Supplementary Note: Sequence variants of an antibody Fv modelled against a thioredoxin family protein

Trp22 was the most distinctive residue of the site: a large, flat aromatic side chain next to the Cys-Val-Ala-Cys motif (residues 23 to 26) of a thioredoxin family protein from Acinetobacter, the target of this work. Around it lay Val24 and Ala25, the helical residues Glu61, Leu64 and Lys65 with nearby Tyr56, and two loops, Asn68 to Pro73 and Thr91 to Ser95. The site therefore combined aromatic, greasy and charged surface with exposed loop backbone. The binder was an antibody Fv. Its residues carry the prefix H: (heavy chain) or L: (light chain), and those without a prefix belong to the target. Numbering is sequential along each chain. All structures here are models, and every change in binding is a computed forecast that no experiment has tested. Each variant was compared with the reference, meaning the best design up to that point.

Target sequence: FQKILAAAPADRAIVVDIYADWCVACQPIEHRILKAPEVQAALAPYYLIKLDLSHYDQSHEALLKQWNILGPPTYLFLNKQQQEIRSLRLTGAFSQQELLQQLGSLSKAKDSN

Starting Fv, the first reference: VH: EVQLVESGGGLVQPGGSLRLSCAASGFTFRKYYMHWVRQAPGKGLEWVAVINPPTGVAAYADSVKGRFTISADTSKNTAYLQMNSLRAEDTAVYYCARDNPRRGIPFDYWGQGTLVTVSS VL: DIQMTQSPSSLSASVGDRVTITCRASQDIGDFLAWYQQKPGKAPKLLIYSANTLQSGVPSRFSGSGSGTDFTLTISSLQPEDFATYYCQQNKNFPWTFGQGTKVEIK

Modelled complex:
């Protein structure tokens, strides 16, 4: 994950999508919500990182512990300095409207200058 | 067979502390989230806390944040609830319950509960 | 937080009656809803999850319906052992919240 963050563009905020194939609550998000044209438009200005926990292992457990993530589904919202805006985090299942609200809030957040 | 057995309840004064245990058997403990859910006498159910045992990552209801700490020991297949700064409104039967995140099945097994009474 | 509101708070019915209990969420929870039965002095028992999926070992007279914000538990033919309090619960997101309960009394 740290290598993926290091390779991310510096000029945009980051959305991290934590999911797994075995996660029932993830399925509406991955197959319906993310496919919606309105959501794709709202995500376009951001760098999307997808973290796949389908083959769950010790490195995934270390990541979840480090970032204090219970498990999938979880969405993290990082500013251009790769600092998480913790108040925006989505934990558990969420609706299209909830995701659009967080993306709107992320666009209004100034960089942590 | 799946079993959850709570222990550690009792009578305690306001401001006191108590530690509950939930001993689990009959399933792969590290693959389930463990929860505490409480029920005040004559009242409904209130979710209290959750833990993912192998990572120790936890979440809490606002009513107990800063006072209660959930933990787990995967080597003993046991979850714990450390309760500090107890108040009269914490008086309840405390249940532990498991949650299967892989199948999206909430609280499919519950323990029998342990009573915590907070009284002067 | 997602508020869950059950109706009615209590009801009385005869053996053989069709009983309907409703649950309303304060926001869209998809189908992330479970129903529990609790008898006096006992732990709750899972009846239904994912709004309409019957838990293993639960009699087929129990059924669930609904999605989004409005949900229903139905007991098609009430039996003496169904005297209990029933709770709905959302498992969409933390904090996981329960309805206030519906007490079913048999006349």
């Amino acid at each position: 994950f740290q290598k993926i963050l290091a390779a991310a563009p510096a000029d945009r905020a980051i959305v991290v999508d934590i999911y797994a194939d075995w996660c029932v609550a993830c399925q509406p998000i991955e197959h319906r919500i993310l496919k919606a044209p309105e959501v794709q438009a709202a995500l376009a200005p951001y760098y999307l990182i997808k973290l796949d926990l389908s083959h769950y292992d010790q490195s995934h457990e270390a990541l979840l512990k480090q970032w204090n993530i219970l498990g999938p589904p979880t969405y993290l919202f990082l500013n251009k300095q790769q600092q998480e805006i913790r108040s925006l985090r989505l934990t558990g299942a969420f609706s299209q409207q909830e995701l659009l609200q967080q993306l709107g809030s992320l666009s209004k957040a100034k960089d942590s200058n | 067979e799946v079993q959850l057995v709570e222990s550690g309840g009792g009578l305690v004064q306001p401001g006191g502390s108590l530690r509950l245990s939930c001993a689990a058997s009959g399933f792969t403990f590290r693959k389930y989230y463990m929860h505490w859910v409480r029920q005040a006498p004559g009242k409904g159910l209130e979710w209290v806390a959750v833990i993912n045992p192998p990572t120790g990552v936890a979440a809490y209801a606002d009513s107990v944040k800063g006072r209660f700490t959930i933990s787990a020991d995967t080597s003993k297949n046991t979850a714990y609830l450390q309760m500090n700064s107890l108040r009269a409104e914490d008086t309840a039967v405390y249940y532990c319950a498991r949650d299967n995140p892989r199948r999206g099945i909430p609280f499919d097994y519950w323990g029998q509960g342990t009573l915590v009474t907070v009284s002067s | 937080d997602i508020q869950m509101t059950q109706s009615p708070s209590s009801l009385s019915a005869s053996v053989g009656d069709r009983v309907t209990i409703t649950c309303r969420a304060s926001q869209d929870i998809g189908d992330f809803l479970a129903w529990y039965q609790q008898k006096p002095g006992k732990a709750p028992k899972l009846l239904i999850y994912s709004a309409n999926t019957l838990q293993s070992g639960v009699p087929s007279r129990f059924s669930g319906s609904g999605s989004g914000t409005d949900f229903t538990l139905t007991i098609s033919s009430l039996q003496p052992e169904d005297f209990a309090t029933y709770y709905c619960q959302q498992n969409k997101n933390f904090p996981w919240t329960f309805g206030q309960g519906t007490k079913v009394e048999i006349k």

1. The first variant carried L:p.Phe32Leu in CDR-L1 and L:p.Lys92Tyr in CDR-L3. L:Phe32 had rested against Ala25 and Ala93. L:Lys92 had contacted Ala93, hydrogen-bonded to it backbone to backbone, and formed a salt bridge with Glu98. Computed binding went up, and both substitutions passed into the reference. L:Leu32 kept only Ala25, whereas L:Tyr92 retained the Ala93 contacts, added Phe94, and placed side-chain hydrogen bonds on the backbone of Phe94 and Ser95. A tyrosine, both aromatic and polar, probably suits this loop, but the two effects were not separated.

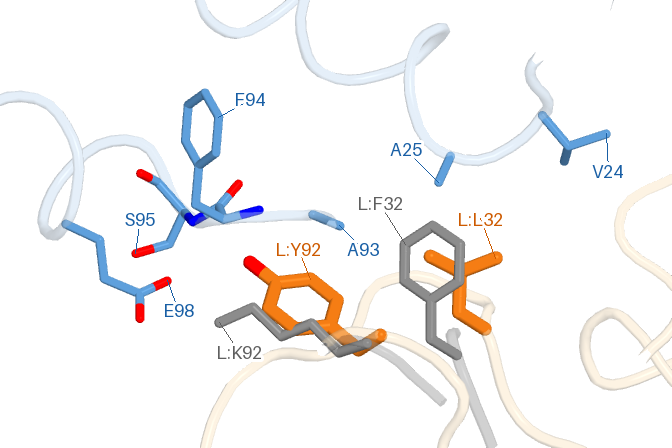
Close-up of L:p.Lys92Tyr and L:p.Phe32Leu, with the old side chains in gray, the new ones in orange and target residues Val24, Ala25, Ala93, Phe94, Ser95 and Glu98 in blue. Dashes in these pictures mark polar contacts in a single prediction; the discussion ignores those that don't recur across predictions.

2. L:p.Tyr92Asp altered the same CDR-L3 position, where the reference tyrosine touched Ala93 and Phe94 and hydrogen-bonded along the loop. Computed binding went down sharply, and the reference was unchanged. L:Asp92 made only marginal contact with Gly92 and Ala93. The likely reason is that aspartate is small and has no ring to cover the loop.

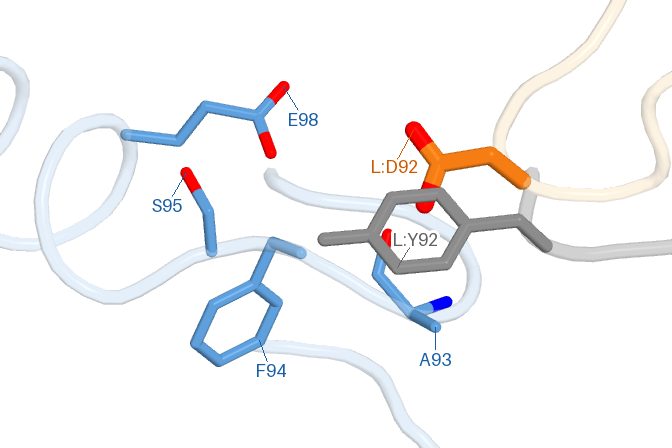
Close-up of L:p.Tyr92Asp, with target residues Ala93, Phe94, Ser95 and Glu98 drawn.

3. H:p.Thr55Gly removed a side chain in CDR-H2. H:Thr55 had lain against Glu61 and Lys65 on the target helix. The predicted effect was a large loss of binding, so threonine stayed. The model did not settle on a trustworthy placement for the variant, and no new contacts can be described. Glycine has no side chain with which to replace those of threonine, which may be the cause.

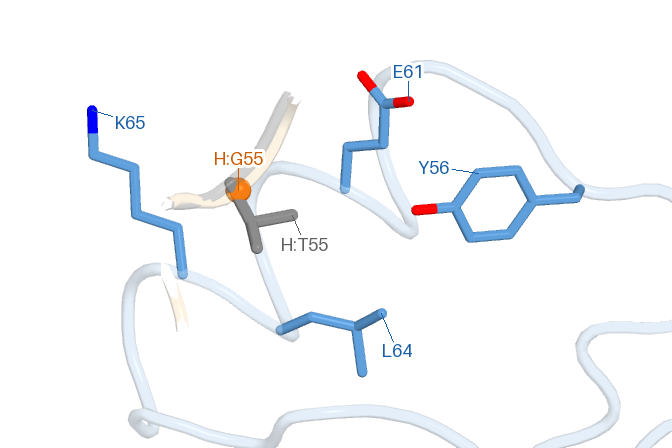
Close-up of H:p.Thr55Gly, with the variant laid onto the earlier design's pose and target residues Tyr56, Glu61, Leu64 and Lys65 drawn.

4. This variant paired H:p.Val57Gln in CDR-H2 with L:p.Leu32Trp in CDR-L1. H:Val57 had nestled against Asn68, Ile69 and Leu70, and L:Leu32 against Ala25. Computed binding fell a long way, and neither substitution was kept. No reliable pose emerged. Glutamine is a longer, polar replacement for a compact greasy residue, and tryptophan is much bulkier than leucine; either could have been at fault, and the pair does not show which.

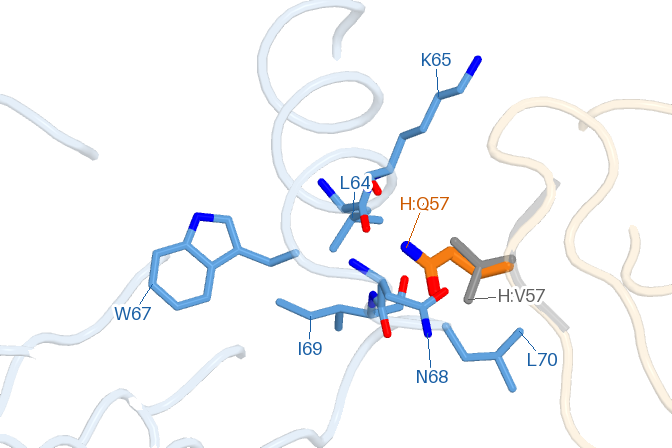
Close-up of H:p.Val57Gln, with the variant laid onto the earlier design's pose and target residues Leu64, Lys65, Trp67, Asn68, Ile69 and Leu70 drawn.

5. H:p.Arg30Ser in CDR-H1 was combined with H:p.Pro54Gln in CDR-H2. Both original residues had addressed Glu61, the arginine through a salt bridge and the proline through direct contact. The variant was forecast to bind far less well, and the reference stood. Its placement was too uncertain to yield contacts. Serine carries no charge with which to pair with Glu61, a plausible contribution, although the share due to H:p.Pro54Gln is unknown.

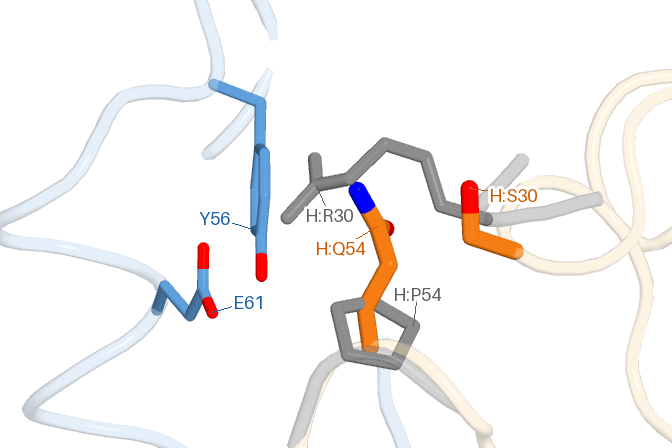
Close-up of H:p.Pro54Gln and H:p.Arg30Ser, with target residues Tyr56 and Glu61 drawn.

6. On the light chain, L:p.Leu32Phe (CDR-L1) was joined by L:p.Asn93Thr (CDR-L3). In the reference L:Leu32 touched Ala25, and L:Asn93 touched Gly92. Computed binding went down, though less severely than in the preceding variant, and the pair was dropped. L:Phe32 reached both Val24 and Ala25, and the side chain of L:Thr93 hydrogen-bonded to the backbone of Thr91. H:Arg102 lost its contact with Tyr56. The local contacts looked no poorer overall, so they do not explain the decline.

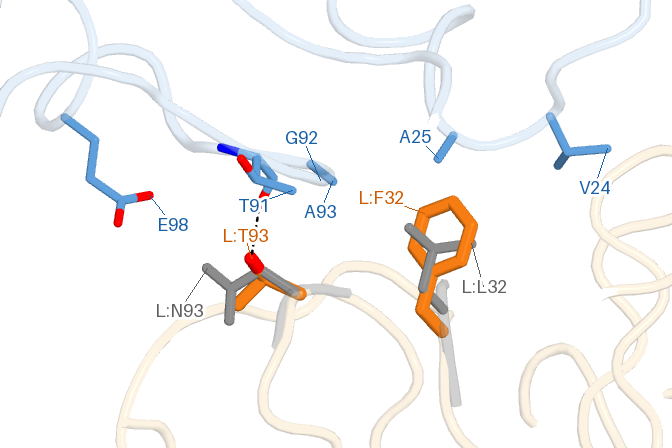
Close-up of L:p.Asn93Thr and L:p.Leu32Phe, with target residues Val24, Ala25, Thr91, Gly92, Ala93 and Glu98 drawn.

7. H:p.Tyr33Val changed a CDR-H1 residue centred on Leu70. H:Tyr33 had both covered that leucine and hydrogen-bonded to its backbone through the side chain. Computed binding dropped heavily, and tyrosine was retained. The variant gave no dependable pose. Valine lacks both the ring and the hydroxyl group, so it probably could not supply either interaction.

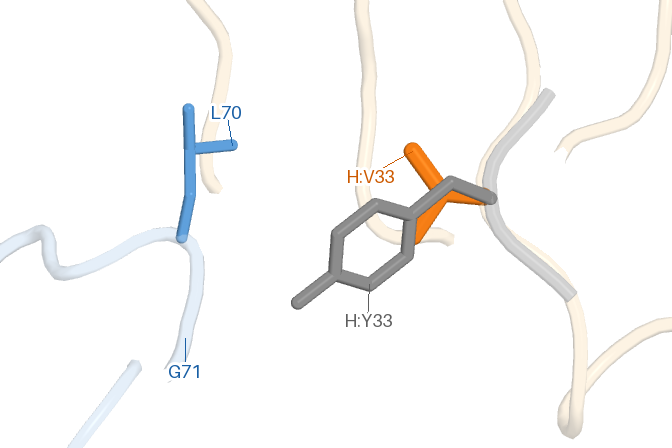
Close-up of H:p.Tyr33Val, with target residues Leu70 and Gly71 drawn.

8. Two arginines were replaced together: H:p.Arg30Lys in CDR-H1 and H:p.Arg102Ile in CDR-H3. H:Arg30 had formed the salt bridge with Glu61, while H:Arg102 had lain against the aromatic residues Trp22 and Tyr56. A large decrease in binding was predicted, and both arginines remained. The model offered no firm placement. Lysine preserves the positive charge at position 30, whereas isoleucine is shorter and uncharged at 102. The second change may therefore have mattered more, but this variant alone cannot settle that.

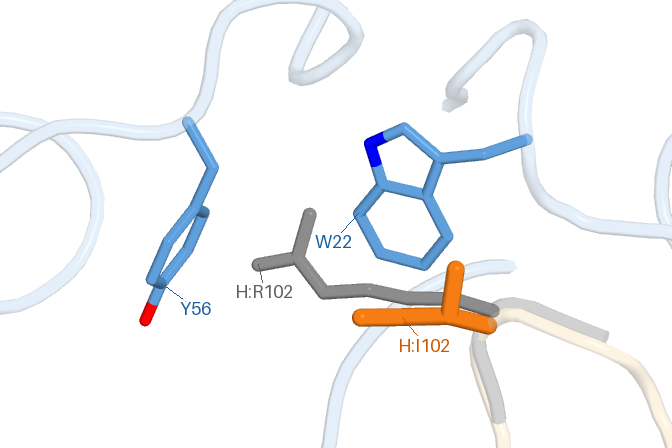
Close-up of H:p.Arg102Ile, with target residues Trp22 and Tyr56 drawn.

9. H:p.Arg102Asp tested that CDR-H3 position by itself, again starting from an arginine in contact with Trp22 and Tyr56. Computed binding went down by a wide margin, leaving the reference as it was. Once more the pose was unreliable. Aspartate is shorter and reverses the charge, so it probably could not stand in for the long arginine side chain.

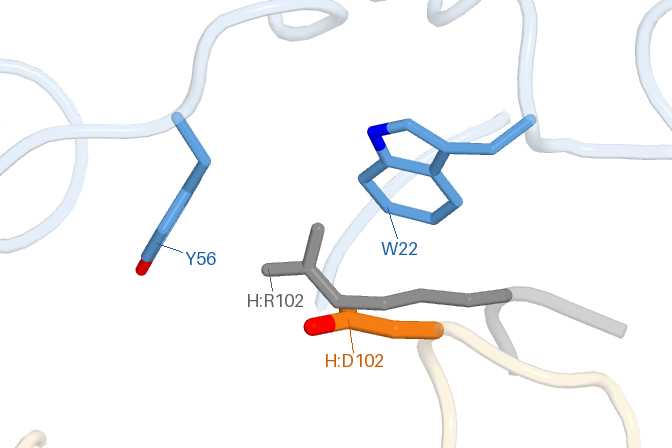
Close-up of H:p.Arg102Asp, with target residues Trp22 and Tyr56 drawn.

10. In CDR-H2, H:p.Asn52Arg accompanied H:p.Thr55Gly. H:Asn52 had only grazed Tyr56 and Leu70, while H:Thr55 sat on Glu61 and Lys65. The computed loss was large, and neither substitution was adopted. No credible arrangement was obtained. Because H:p.Thr55Gly had already produced a large predicted loss by itself, the result says little about arginine at position 52.

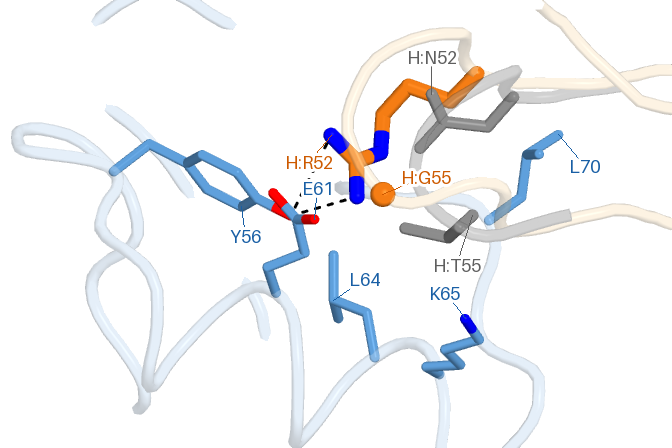
Close-up of H:p.Thr55Gly and H:p.Asn52Arg, with target residues Tyr56, Glu61, Leu64, Lys65 and Leu70 drawn.

11. H:p.Val57Leu was a conservative substitution in CDR-H2, exchanging one greasy side chain for a larger one. The valine had touched Asn68, Ile69 and Leu70. Even so, computed binding went down strongly, and valine was kept. The modelled binder adopted a different pose, in which H:Leu57 retained only Leu70. The extra bulk was perhaps poorly accommodated, since greasy character alone did not preserve the contacts.

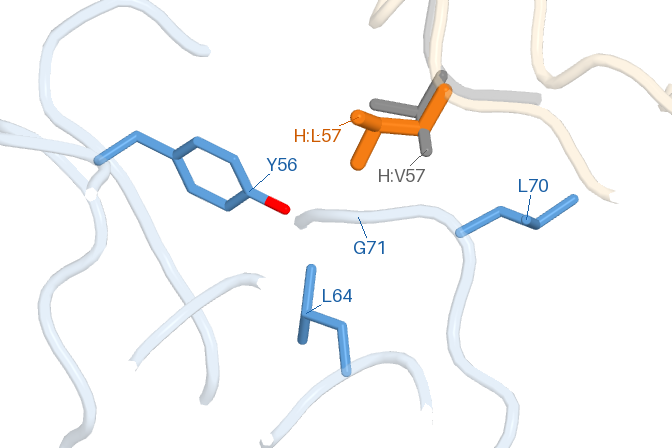
Close-up of H:p.Val57Leu, with the old binder laid onto the new pose and target residues Tyr56, Leu64, Leu70 and Gly71 drawn.

12. H:p.Tyr33Phe in CDR-H1 was coupled with H:p.Val57Ile in CDR-H2. The tyrosine had covered Leu70 and hydrogen-bonded to its backbone; the valine had bridged Asn68, Ile69 and Leu70. Predicted binding declined greatly, and the reference was left intact. No contacts could be assigned with confidence. Phenylalanine keeps the ring but lacks the hydroxyl, and isoleucine is slightly larger than valine. Either loss of polarity or added size could have contributed.

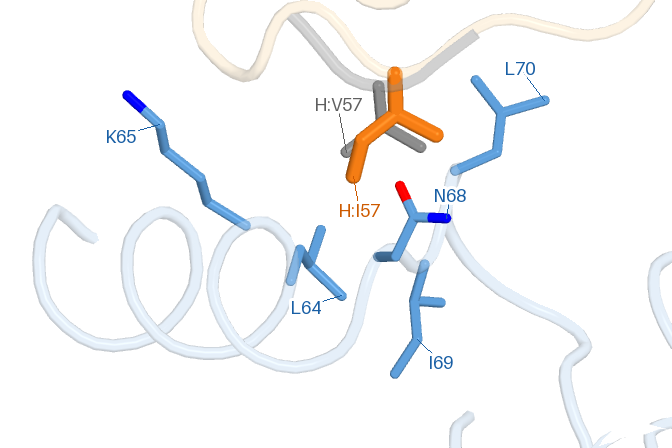
Close-up of H:p.Val57Ile, with target residues Leu64, Lys65, Asn68, Ile69 and Leu70 drawn.

13. L:p.Asp31Lys fell in CDR-L1, at a residue with no lasting contact with the target. Computed binding went up, and lysine entered the reference. L:Lys31 made no stable contact either, and H:Arg102 no longer touched Tyr56. The contacts therefore do not account for the gain. Replacing a negative charge with a positive one might act at longer range, but that remains a guess.

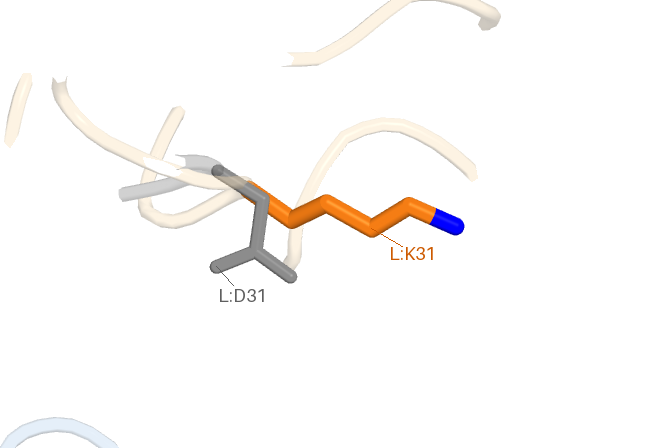
Close-up of L:p.Asp31Lys, with no target residue close enough to be drawn.

14. H:p.Pro101Phe placed an aromatic residue in CDR-H3, where H:Pro101 had only skimmed Trp22. Computed binding went up, and the phenylalanine was carried forward. H:Phe101 lay firmly against Trp22, a natural match between aromatic side chains and the likely source of the gain. Elsewhere, H:Asn52 hydrogen-bonded to Tyr56, H:Arg102 regained Tyr56, and L:Leu32 reached Val24. In exchange, L:Tyr92 gave up its backbone hydrogen bond with Ala93 and its interactions with Phe94.

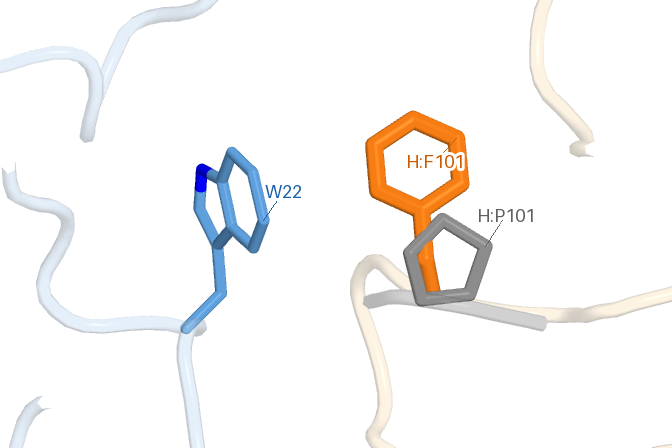
Close-up of H:p.Pro101Phe, with target residue Trp22 drawn.

15. H:p.Phe101Leu revisited that position, with the reference phenylalanine seated on Trp22. Computed binding went down markedly, and phenylalanine stayed. H:Leu101 made only slight contact with Trp22, and the hydrogen bond from H:Asn52 to Tyr56 disappeared, although H:Val50 gained Leu70 and L:Tyr92 recovered its backbone hydrogen bond with Ala93. Leucine has no aromatic ring to offer Trp22, which fits the direction of the change, if not clearly its size.

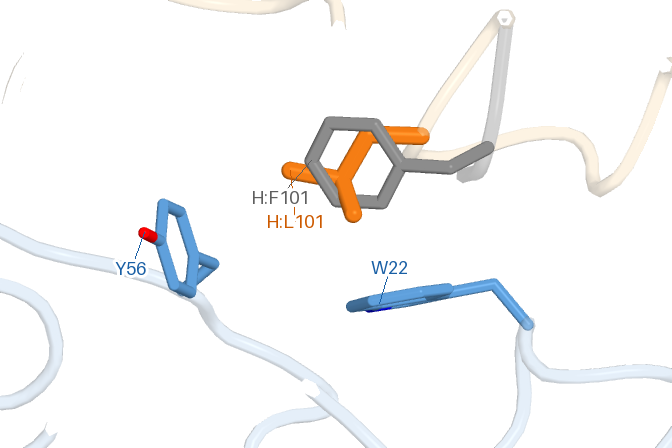
Close-up of H:p.Phe101Leu, with target residues Trp22 and Tyr56 drawn.

16. H:p.Val57Ser in CDR-H2 was introduced with L:p.Phe94Leu in CDR-L3. H:Val57 had contacted Asn68, Ile69 and Leu70, and L:Phe94 had also rested on Leu70. A steep fall in binding was computed, and both original residues were retained. The pose could not be trusted. Serine is smaller and polar, so it probably served this greasy contact poorly, but the contribution of L:p.Phe94Leu was not isolated.

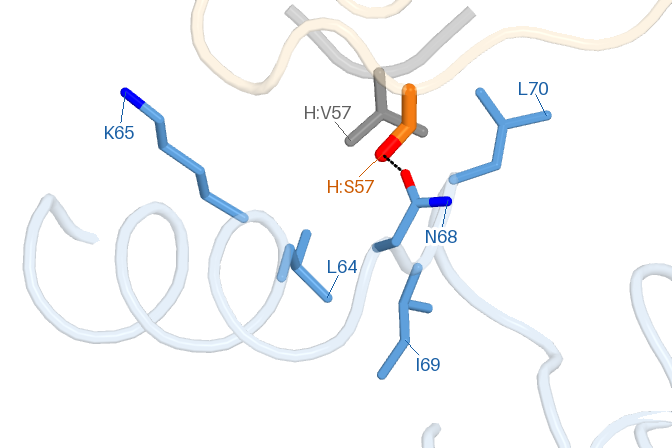
Close-up of H:p.Val57Ser, with target residues Leu64, Lys65, Asn68, Ile69 and Leu70 drawn.

17. L:p.Phe94Leu appeared again, now beside L:p.Pro95Arg, also in CDR-L3. L:Phe94 had touched Leu70, and L:Pro95 had no steady partner. Computed binding went up, and both substitutions joined the reference. L:Leu94 contacted Leu70, Thr91 and Gly92, while L:Arg95 found no lasting contact. H:Val50 gained Leu70, and L:Tyr92 recovered its backbone hydrogen bond with Ala93 and its contact with Phe94; L:Asn93 lost its interactions with Ala93. The compact, greasy leucine may suit this surface, but any separate effect of L:Arg95 is unresolved.

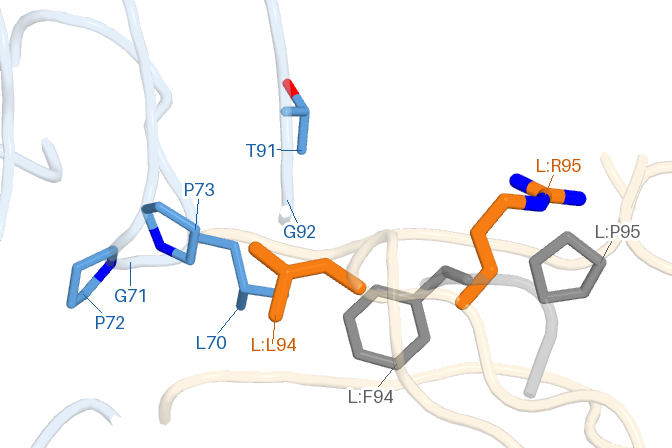
Close-up of L:p.Phe94Leu and L:p.Pro95Arg, with target residues Leu70, Gly71, Pro72, Pro73, Thr91 and Gly92 drawn.

This last variant was the best design overall, with computed binding far above that of the starting Fv. It carried L:p.Asp31Lys, L:p.Phe32Leu, L:p.Lys92Tyr, L:p.Phe94Leu, L:p.Pro95Arg and H:p.Pro101Phe.

Final Fv: VH: EVQLVESGGGLVQPGGSLRLSCAASGFTFRKYYMHWVRQAPGKGLEWVAVINPPTGVAAYADSVKGRFTISADTSKNTAYLQMNSLRAEDTAVYYCARDNFRRGIPFDYWGQGTLVTVSS VL: DIQMTQSPSSLSASVGDRVTITCRASQDIGKLLAWYQQKPGKAPKLLIYSANTLQSGVPSRFSGSGSGTDFTLTISSLQPEDFATYYCQQNYNLRWTFGQGTKVEIK

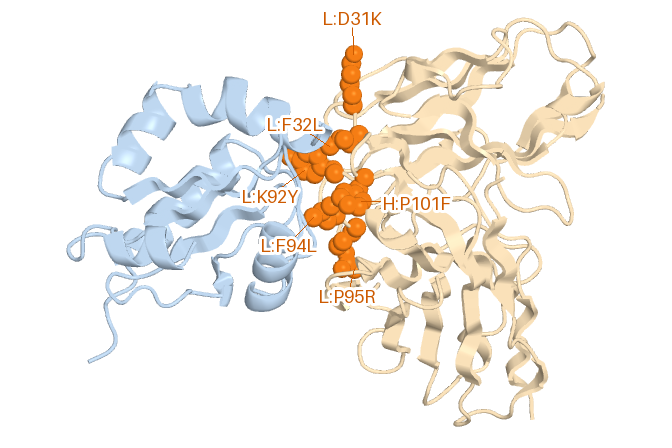
The whole final complex, with the target in pale blue, the binder in pale orange and the side chains that differ from the start shown as orange spheres.

What this target wants from a binder, as far as the predictions go, is a well-fitted heavy chain supported by a light chain that follows the Thr91 to Ser95 loop. At Trp22 they favor an aromatic residue at H:101, where phenylalanine outperformed both proline and leucine, with arginine retained beside it at H:102. Around Leu70 they favor tyrosine at H:33, which supplies a ring and a hydrogen bond, and valine at H:57. Leucine failed at H:57 by itself, while glutamine, isoleucine and serine failed only in combinations, so both added bulk and added polarity look risky there. Facing Glu61 and Lys65, threonine at H:55 should not be cut back to glycine. Arginine at H:30 and proline at H:54 also appear worth keeping, though neither was tested alone.

On the light chain, the predictions favor tyrosine at L:92 and disfavor aspartate. Leucine is reasonable at L:32 and L:94, but its individual benefit was never isolated. Lysine at L:31 was favored without a contact to explain it, and arginine at L:95 should be regarded as an unproven passenger. The broader lesson is to match aromatic with aromatic, fill greasy contacts without excess bulk, keep a positive charge opposite Glu61, and avoid trimming side chains that already hold the helix.